Client: What is the target, and where does the binder sit?

Consultant: It is a CopG-type ribbon-helix-helix protein from Actinomycetes, possibly just one domain. The site combines an exposed strand with largely hydrophobic helix faces. All structures and effects here are computed predictions for the interface, not measurements.

Client: The target sequence is: MPDATRLSVNINQESAAALKEITERRGISNTEAIRRAIAIYKLIEEETANGNKIQIKDGKTVREIVMLA

The starting 92-residue minibinder is: SNNGERMRIDIELLPSGEVRMQLDGEEVDLDDDIQEALRDAVRRFERRMARKNGGKAKKDYTIDANFPYSKAPYASYLFYFFYFLQYLAAAQ

This is the structural model for those sequences.
Amino acid sequence: MPDATRLSVNINQESAAALKEITERRGISNTEAIRRAIAIYKLIEEETANGNKIQIKDGKTVREIVMLA
Amino acid sequence: SNNGERMRIDIELLPSGEVRMQLDGEEVDLDDDIQEALRDAVRRFERRMARKNGGKAKKDYTIDANFPYSKAPYASYLFYFFYFLQYLAAAQ
């Protein structure tokens, strides 16, 4: 009988505290922050898989988001 | 205790293809686009594990993540979870 696949990911205290700081500053829940993170991951994964680059432009400064393999 | 200051994400891929996620036991509501993203990530992880293990993958995994906060030059709180999710899909 096929079983579900389960991933249990423990997030250390430093990472959890960083998330809490951001969610409190933005006025959003932890679950909303996670949903946004997954949505951004999907966008970046799709664009880079198509050969595109994701860049952040602030005036004349450009920074590129690089996916780790 | 230290557990009160840490977080745990539980992801379940059902045989039906449905994905469920909990954050510290609280169900995370997932729209269709997010469901698809997680499903693809978990299935990629399963294929990687199966290749390493001669076509057989485990059904339960526990992963300790230590996301490096100091790499936040990407300037987005969401990048911590993006990097973490990509690491899951690619590395384990």

The opening round swaps binder Ile34, which rests on target Arg35 and Ile38. What does Ile34Leu mean for binding?

Consultant: Enhanced predicted binding, so it becomes the incumbent, the best design so far and the base for further swaps. Leu34 keeps both contacts and adds target Ala39. Leucine probably fits this helix face better, and it also favors the binder's own helix.

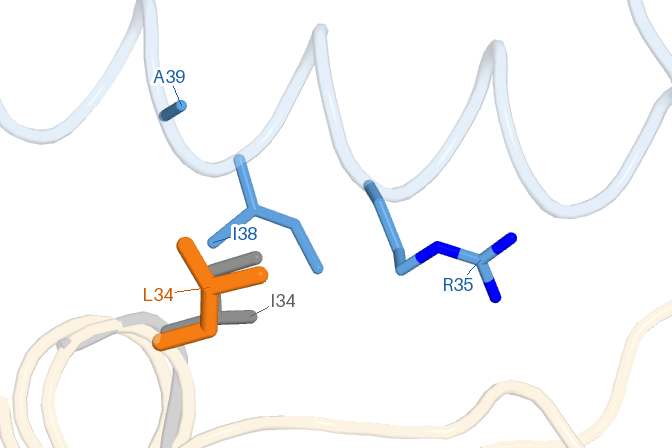
Ile34Leu beside Arg35, Ile38 and Ala39, with the old side chain gray, the new one orange and target residues blue. Throughout, dashed lines are the polar contacts of just the one model drawn; only those that persist from model to model count as bonds in the text.

Client: Take Ile11Val, Leu23Gln, Ala65Pro and Leu88Lys. Ile11 and Ala65 pair with the target's strand, Leu23 touches target Asn30, and Leu88 has no steady partner. Would the grip loosen?

Consultant: Yes, greatly, in the prediction, and no reliable complex emerges. Proline lacks the backbone NH used in strand pairing, making Ala65Pro a suspect, though the four swaps can't be separated.

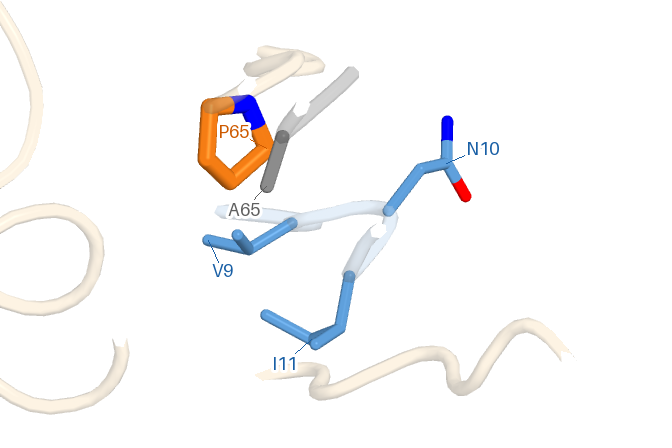
Ala65Pro beside target Val9, Asn10 and Ile11.

Client: Binder Ile9 pairs with target Val9 and leans on target Ile11. What would you anticipate from Ile9Leu?

Consultant: Essentially no predicted change. The Ile11 contact goes but the backbone hydrogen bonding stays, and that may matter more.

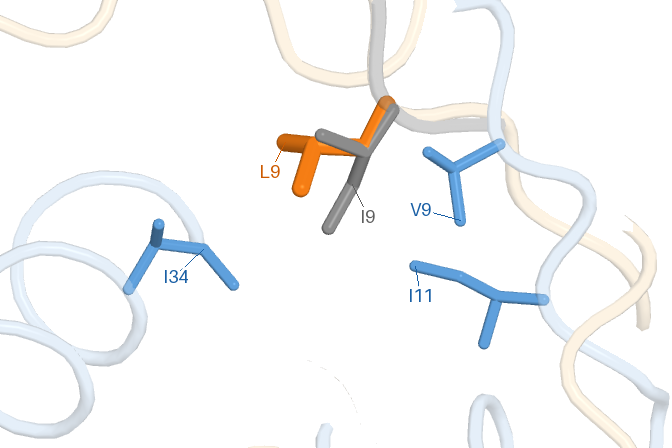
Ile9Leu beside target Val9, Ile11 and Ile34.

Client: In the incumbent, helical Leu85 has no steady target contact. Is Leu85Phe good or bad?

Consultant: Neither, by prediction. The ring reaches target Ile38 and Tyr41, suitably hydrophobic partners, yet this brings no clear gain.

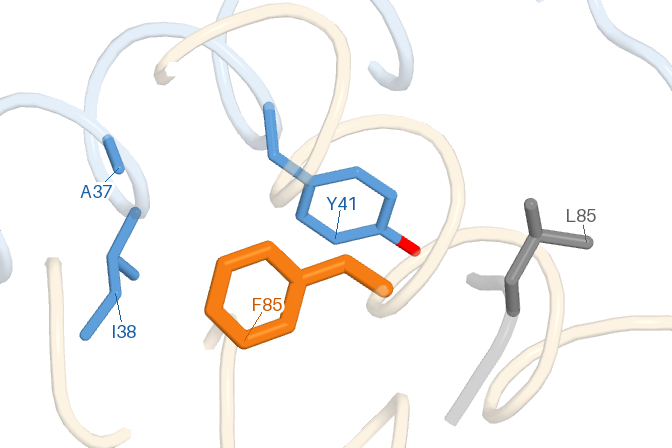
Leu85Phe near target Ala37, Ile38 and Tyr41, with the old binder overlaid on the new pose.

Client: Binder Glu5 touches target Gln13, and Glu12 meets target Ala4 and Arg6. Binder Arg6 grazes target Ile11 and Gln13, while Leu30 grazes target Ile38. How would Glu5Lys, Arg6Tyr, Glu12Lys and Leu30Arg change the interaction?

Consultant: They are predicted to weaken it sharply, leaving no trustworthy pose. Lys12 may repel target Arg6, but the other swaps could contribute.

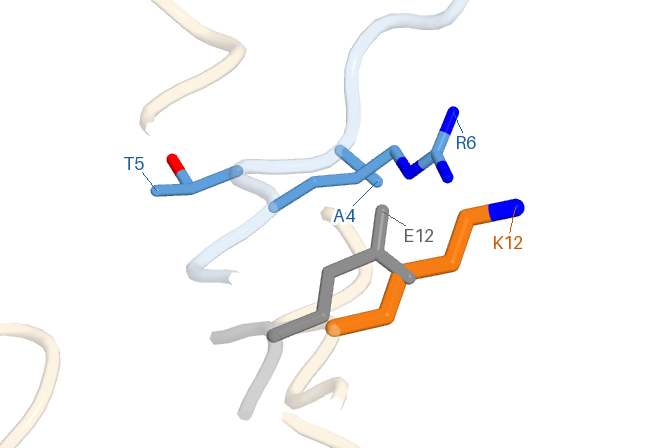
Glu12Lys beside target Ala4, Thr5 and Arg6.

Client: Is binding better with Arg6Met, Leu23Asn, Ala41Ile and Gln86Leu? Arg6 and Leu23 sit as before, Ala41 touches target Tyr41, and Gln86 lacks a steady partner.

Consultant: No, it is modelled as about the same. Met6 meets target Asn12, Asn23 shifts to target Ile34, Ile41 keeps Tyr41, and Leu86 reaches Tyr41 and target Met67. Contacts lost elsewhere may offset these.

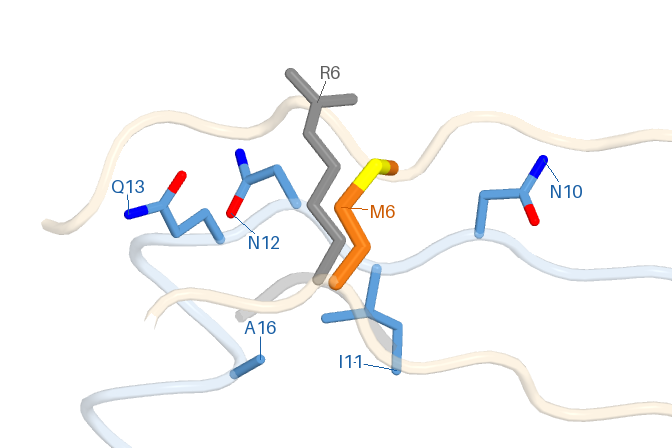
Arg6Met beside target Asn10, Ile11, Asn12, Gln13 and Ala16.

Client: Binder Arg44 forms a salt bridge with target Glu45, and Glu46 hydrogen-bonds to target Thr5. Phe67 and Leu78 brush target Asn12 and Ile22, respectively. What follows from Arg44Pro, Glu46Arg, Phe67Pro and Leu78Met?

Consultant: Greatly reduced predicted binding. The salt bridge disappears, although Arg46 keeps Thr5, Pro67 meets target Ser15 and Met78 finds target Ile40. Proline at 44 plausibly distorts the binder's first helix, but this round doesn't isolate it.

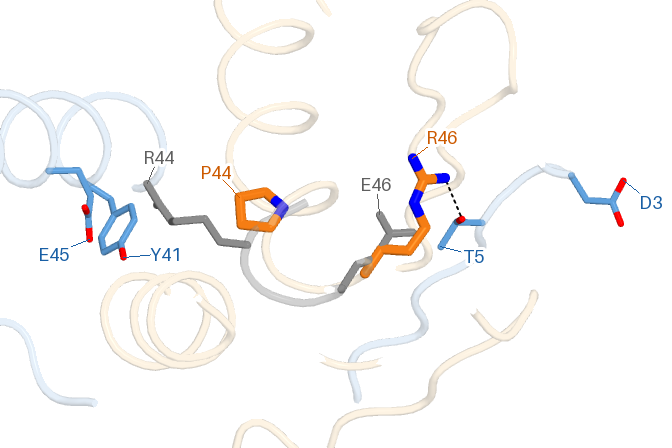
Glu46Arg and Arg44Pro near target Asp3, Thr5, Tyr41 and Glu45.

Client: Tyr77, in the binder's second helix, has no steady partner in the incumbent. Would Tyr77Ala cost any grip?

Consultant: No, the computed grip stays about the same. Ala77 settles against target Ile22, suggesting the ring is dispensable here.

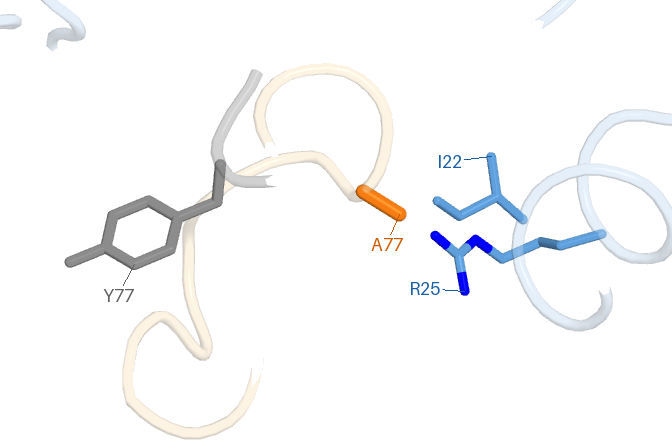
Tyr77Ala near target Ile22 and Arg25, with the old binder overlaid on the new pose.

Client: Binder Tyr80 lies against target Met67. What do you expect of Tyr80His?

Consultant: Essentially no change in predicted binding. His80 only skims target Ser15, while binder Tyr77 and Leu78 pick up target Ala18 and Ala37, perhaps compensating.

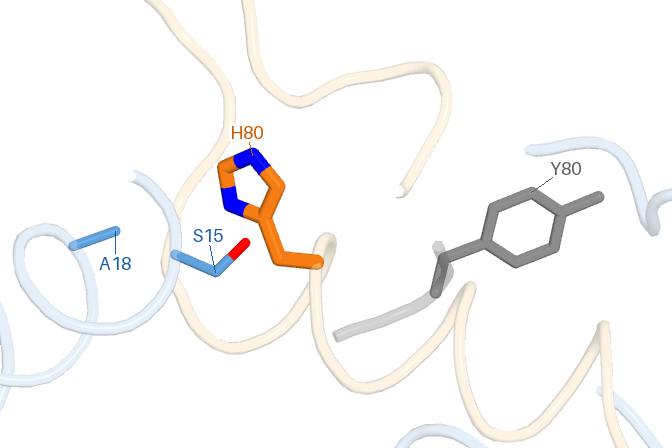
Tyr80His near target Ser15 and Ala18, with the old binder overlaid on the new pose.

Client: Binder Ile9 and Leu13 pair with target Val9 and Thr5, Asn66 brushes target Asn12, and Ala72 has no steady contact. Good or bad: Ile9Trp, Leu13Arg, Asn66Ala and Ala72Glu?

Consultant: Very bad for predicted binding, despite new contacts. Trp9 adds target Ile34, Arg13 hydrogen-bonds to target Asp3, and Glu72 forms a salt bridge with target Arg63. Binder Glu12, Pro15 and Met21 each lose a contact, so bulk or charge on the strand may disturb the fit.

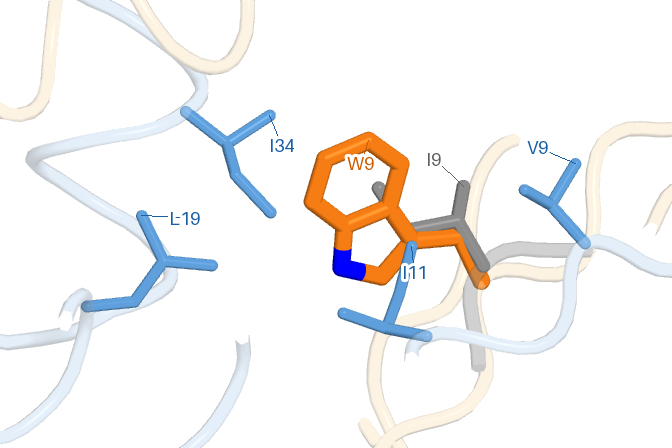
Ile9Trp among target Val9, Ile11, Leu19 and Ile34.

Client: How would Glu46Lys alone affect things, given that hydrogen bond to target Thr5?

Consultant: It likely wouldn't change predicted binding. Lys46 keeps the bond, as arginine did. The neutral threonine seems to accept long polar partners of either charge.

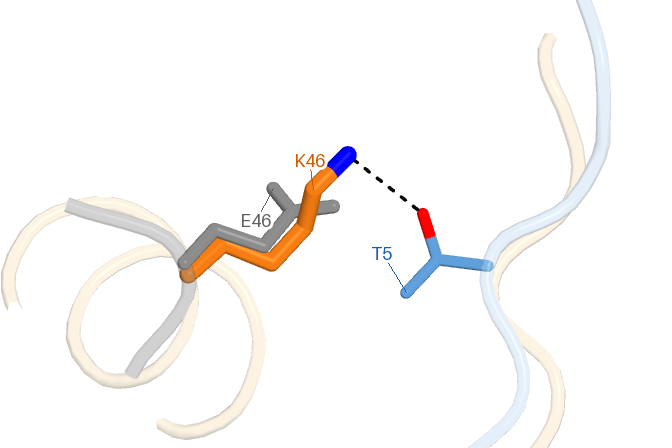
Glu46Lys beside target Thr5.

Client: Do Asp60Glu, Tyr74Phe, Ala75Pro and Tyr77Ala improve binding? Asp60 grazes target Arg6, and the others hold nothing steadily.

Consultant: No, the prediction is about level. Glu60 still grazes Arg6, Phe74 skims target Ile56 and Arg63, and Ala77 meets target Ala18 and Ile22. These light contacts probably add little.

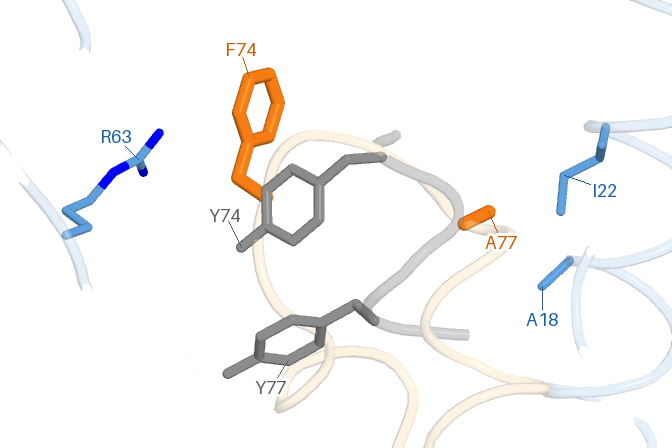
Tyr77Ala and Tyr74Phe near target Ala18, Ile22 and Arg63, with the old binder overlaid on the new pose.

Client: Sum up Asp60Gly, Tyr80Pro, Tyr83Phe and Phe84Ile. Asp60 grazes target Arg6, Tyr80 touches target Met67, Tyr83 has no steady partner, and Phe84 touches target Tyr41.

Consultant: Largely unaltered predicted binding. Pro80 meets target Ser15, Phe83 target Leu68, and Ile84 target Val9 and Ile11. This helix seems able to trade one hydrophobic contact for another.

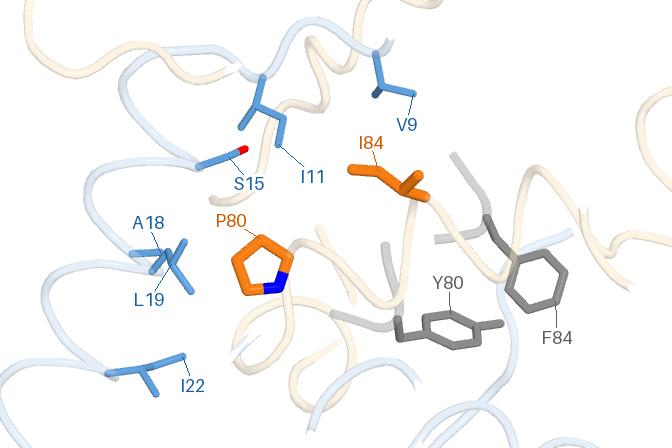
Tyr80Pro and Phe84Ile near target Val9, Ile11, Ser15 and Ala18, with the old binder overlaid on the new pose.

Client: Would Glu27Pro, Ala37Val, Tyr80His and Leu85Phe loosen the grip? Glu27 brushes target Thr31, Ala37 touches target Lys42, Tyr80 touches target Met67, and Leu85 holds nothing steadily.

Consultant: No, the predicted grip tightens, and all four join the incumbent. Val37 adds target Tyr41, and Phe85 covers target Ala37, Ile38 and Tyr41. His80 hydrogen-bonds to target Ser15 and touches Glu14 and Ala18 nearby, while Pro27 still brushes Thr31. Valine and phenylalanine may enclose Tyr41 together, but no single swap earns the credit: His80 and Phe85 are each neutral alone.

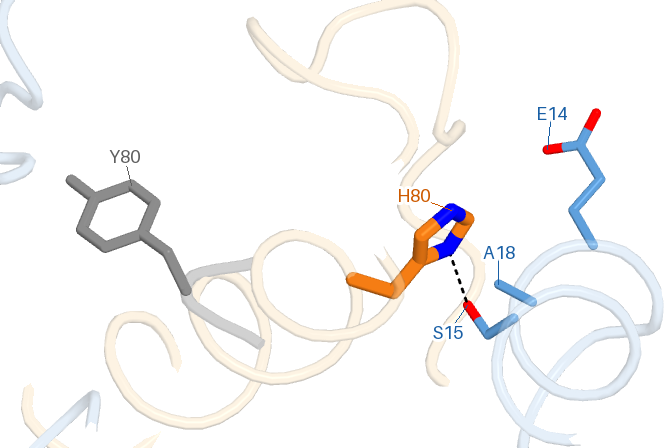
Tyr80His near target Glu14, Ser15 and Ala18, with the old binder overlaid on the new pose.

Client: Binder Phe67, in a loop, just reaches target Asn12. What would you anticipate from Phe67Pro?

Consultant: Essentially no predicted change. Pro67 skims target Asn12 and Ser15. A peripheral loop presumably takes proline more easily than a paired strand does.

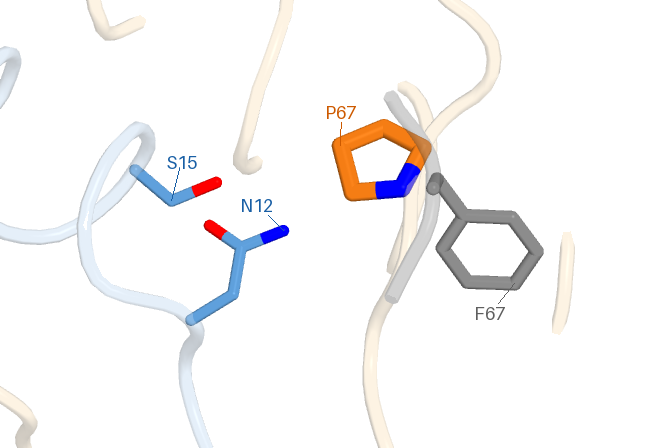
Phe67Pro beside target Asn12 and Ser15.

Client: Binder Ala65 hydrogen-bonds through its backbone to target Asn10 and Asn12. Is Ala65Trp good or bad?

Consultant: Neither, as modelled. Trp65 loses the Asn12 bond but keeps the Asn10 pairing and touches target Ile11. Bulk seems acceptable while that pairing survives.

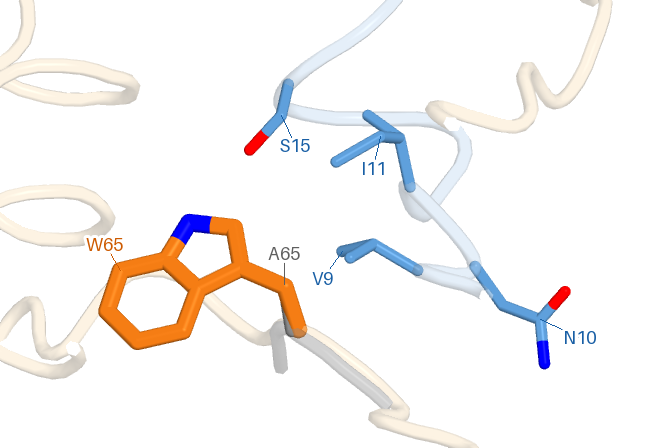
Ala65Trp beside target Val9, Asn10, Ile11 and Ser15.

Client: Which design comes out best?

Consultant: The one carrying Glu27Pro, Ile34Leu, Ala37Val, Tyr80His and Leu85Phe. It is predicted to bind better than the start, with a confidently modelled interface.

Its sequence is: SNNGERMRIDIELLPSGEVRMQLDGEPVDLDDDLQEVLRDAVRRFERRMARKNGGKAKKDYTIDANFPYSKAPYASYLFHFFYFFQYLAAAQ

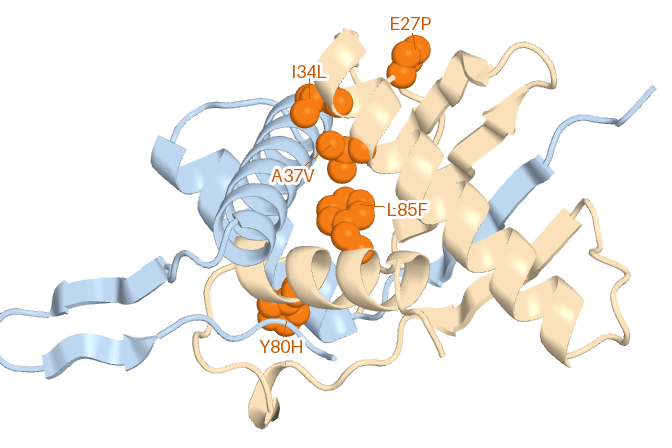
The final complex, with the target pale blue, the binder pale orange and side chains that differ from the start as orange spheres.

Client: What does this target want from a binder?

Consultant: The predictions favor backbone pairing along both edges of its strand, from binder Met7, Ile9, Ile11 and Leu13 on one side and Lys59, Tyr61, Ile63 and Ala65 on the other. Acidic Glu12 complements target Arg6, and a long polar residue at 46 suits target Thr5.

They also favor hydrophobic cover for the target's helices, especially around its Ile38 and Tyr41. Binder Leu34 is the only isolated gain. Val37 and Phe85 help as part of a group that includes His80, a polar ring facing target Ser15, while binder Phe81 and Phe82 supply further aromatic packing.

They suggest avoiding proline in the paired strands or first helix, positive charge at binder positions 12 and 13, and tryptophan at 9, although each appears only among several swaps. Extra contacts alone often leave predicted binding unchanged.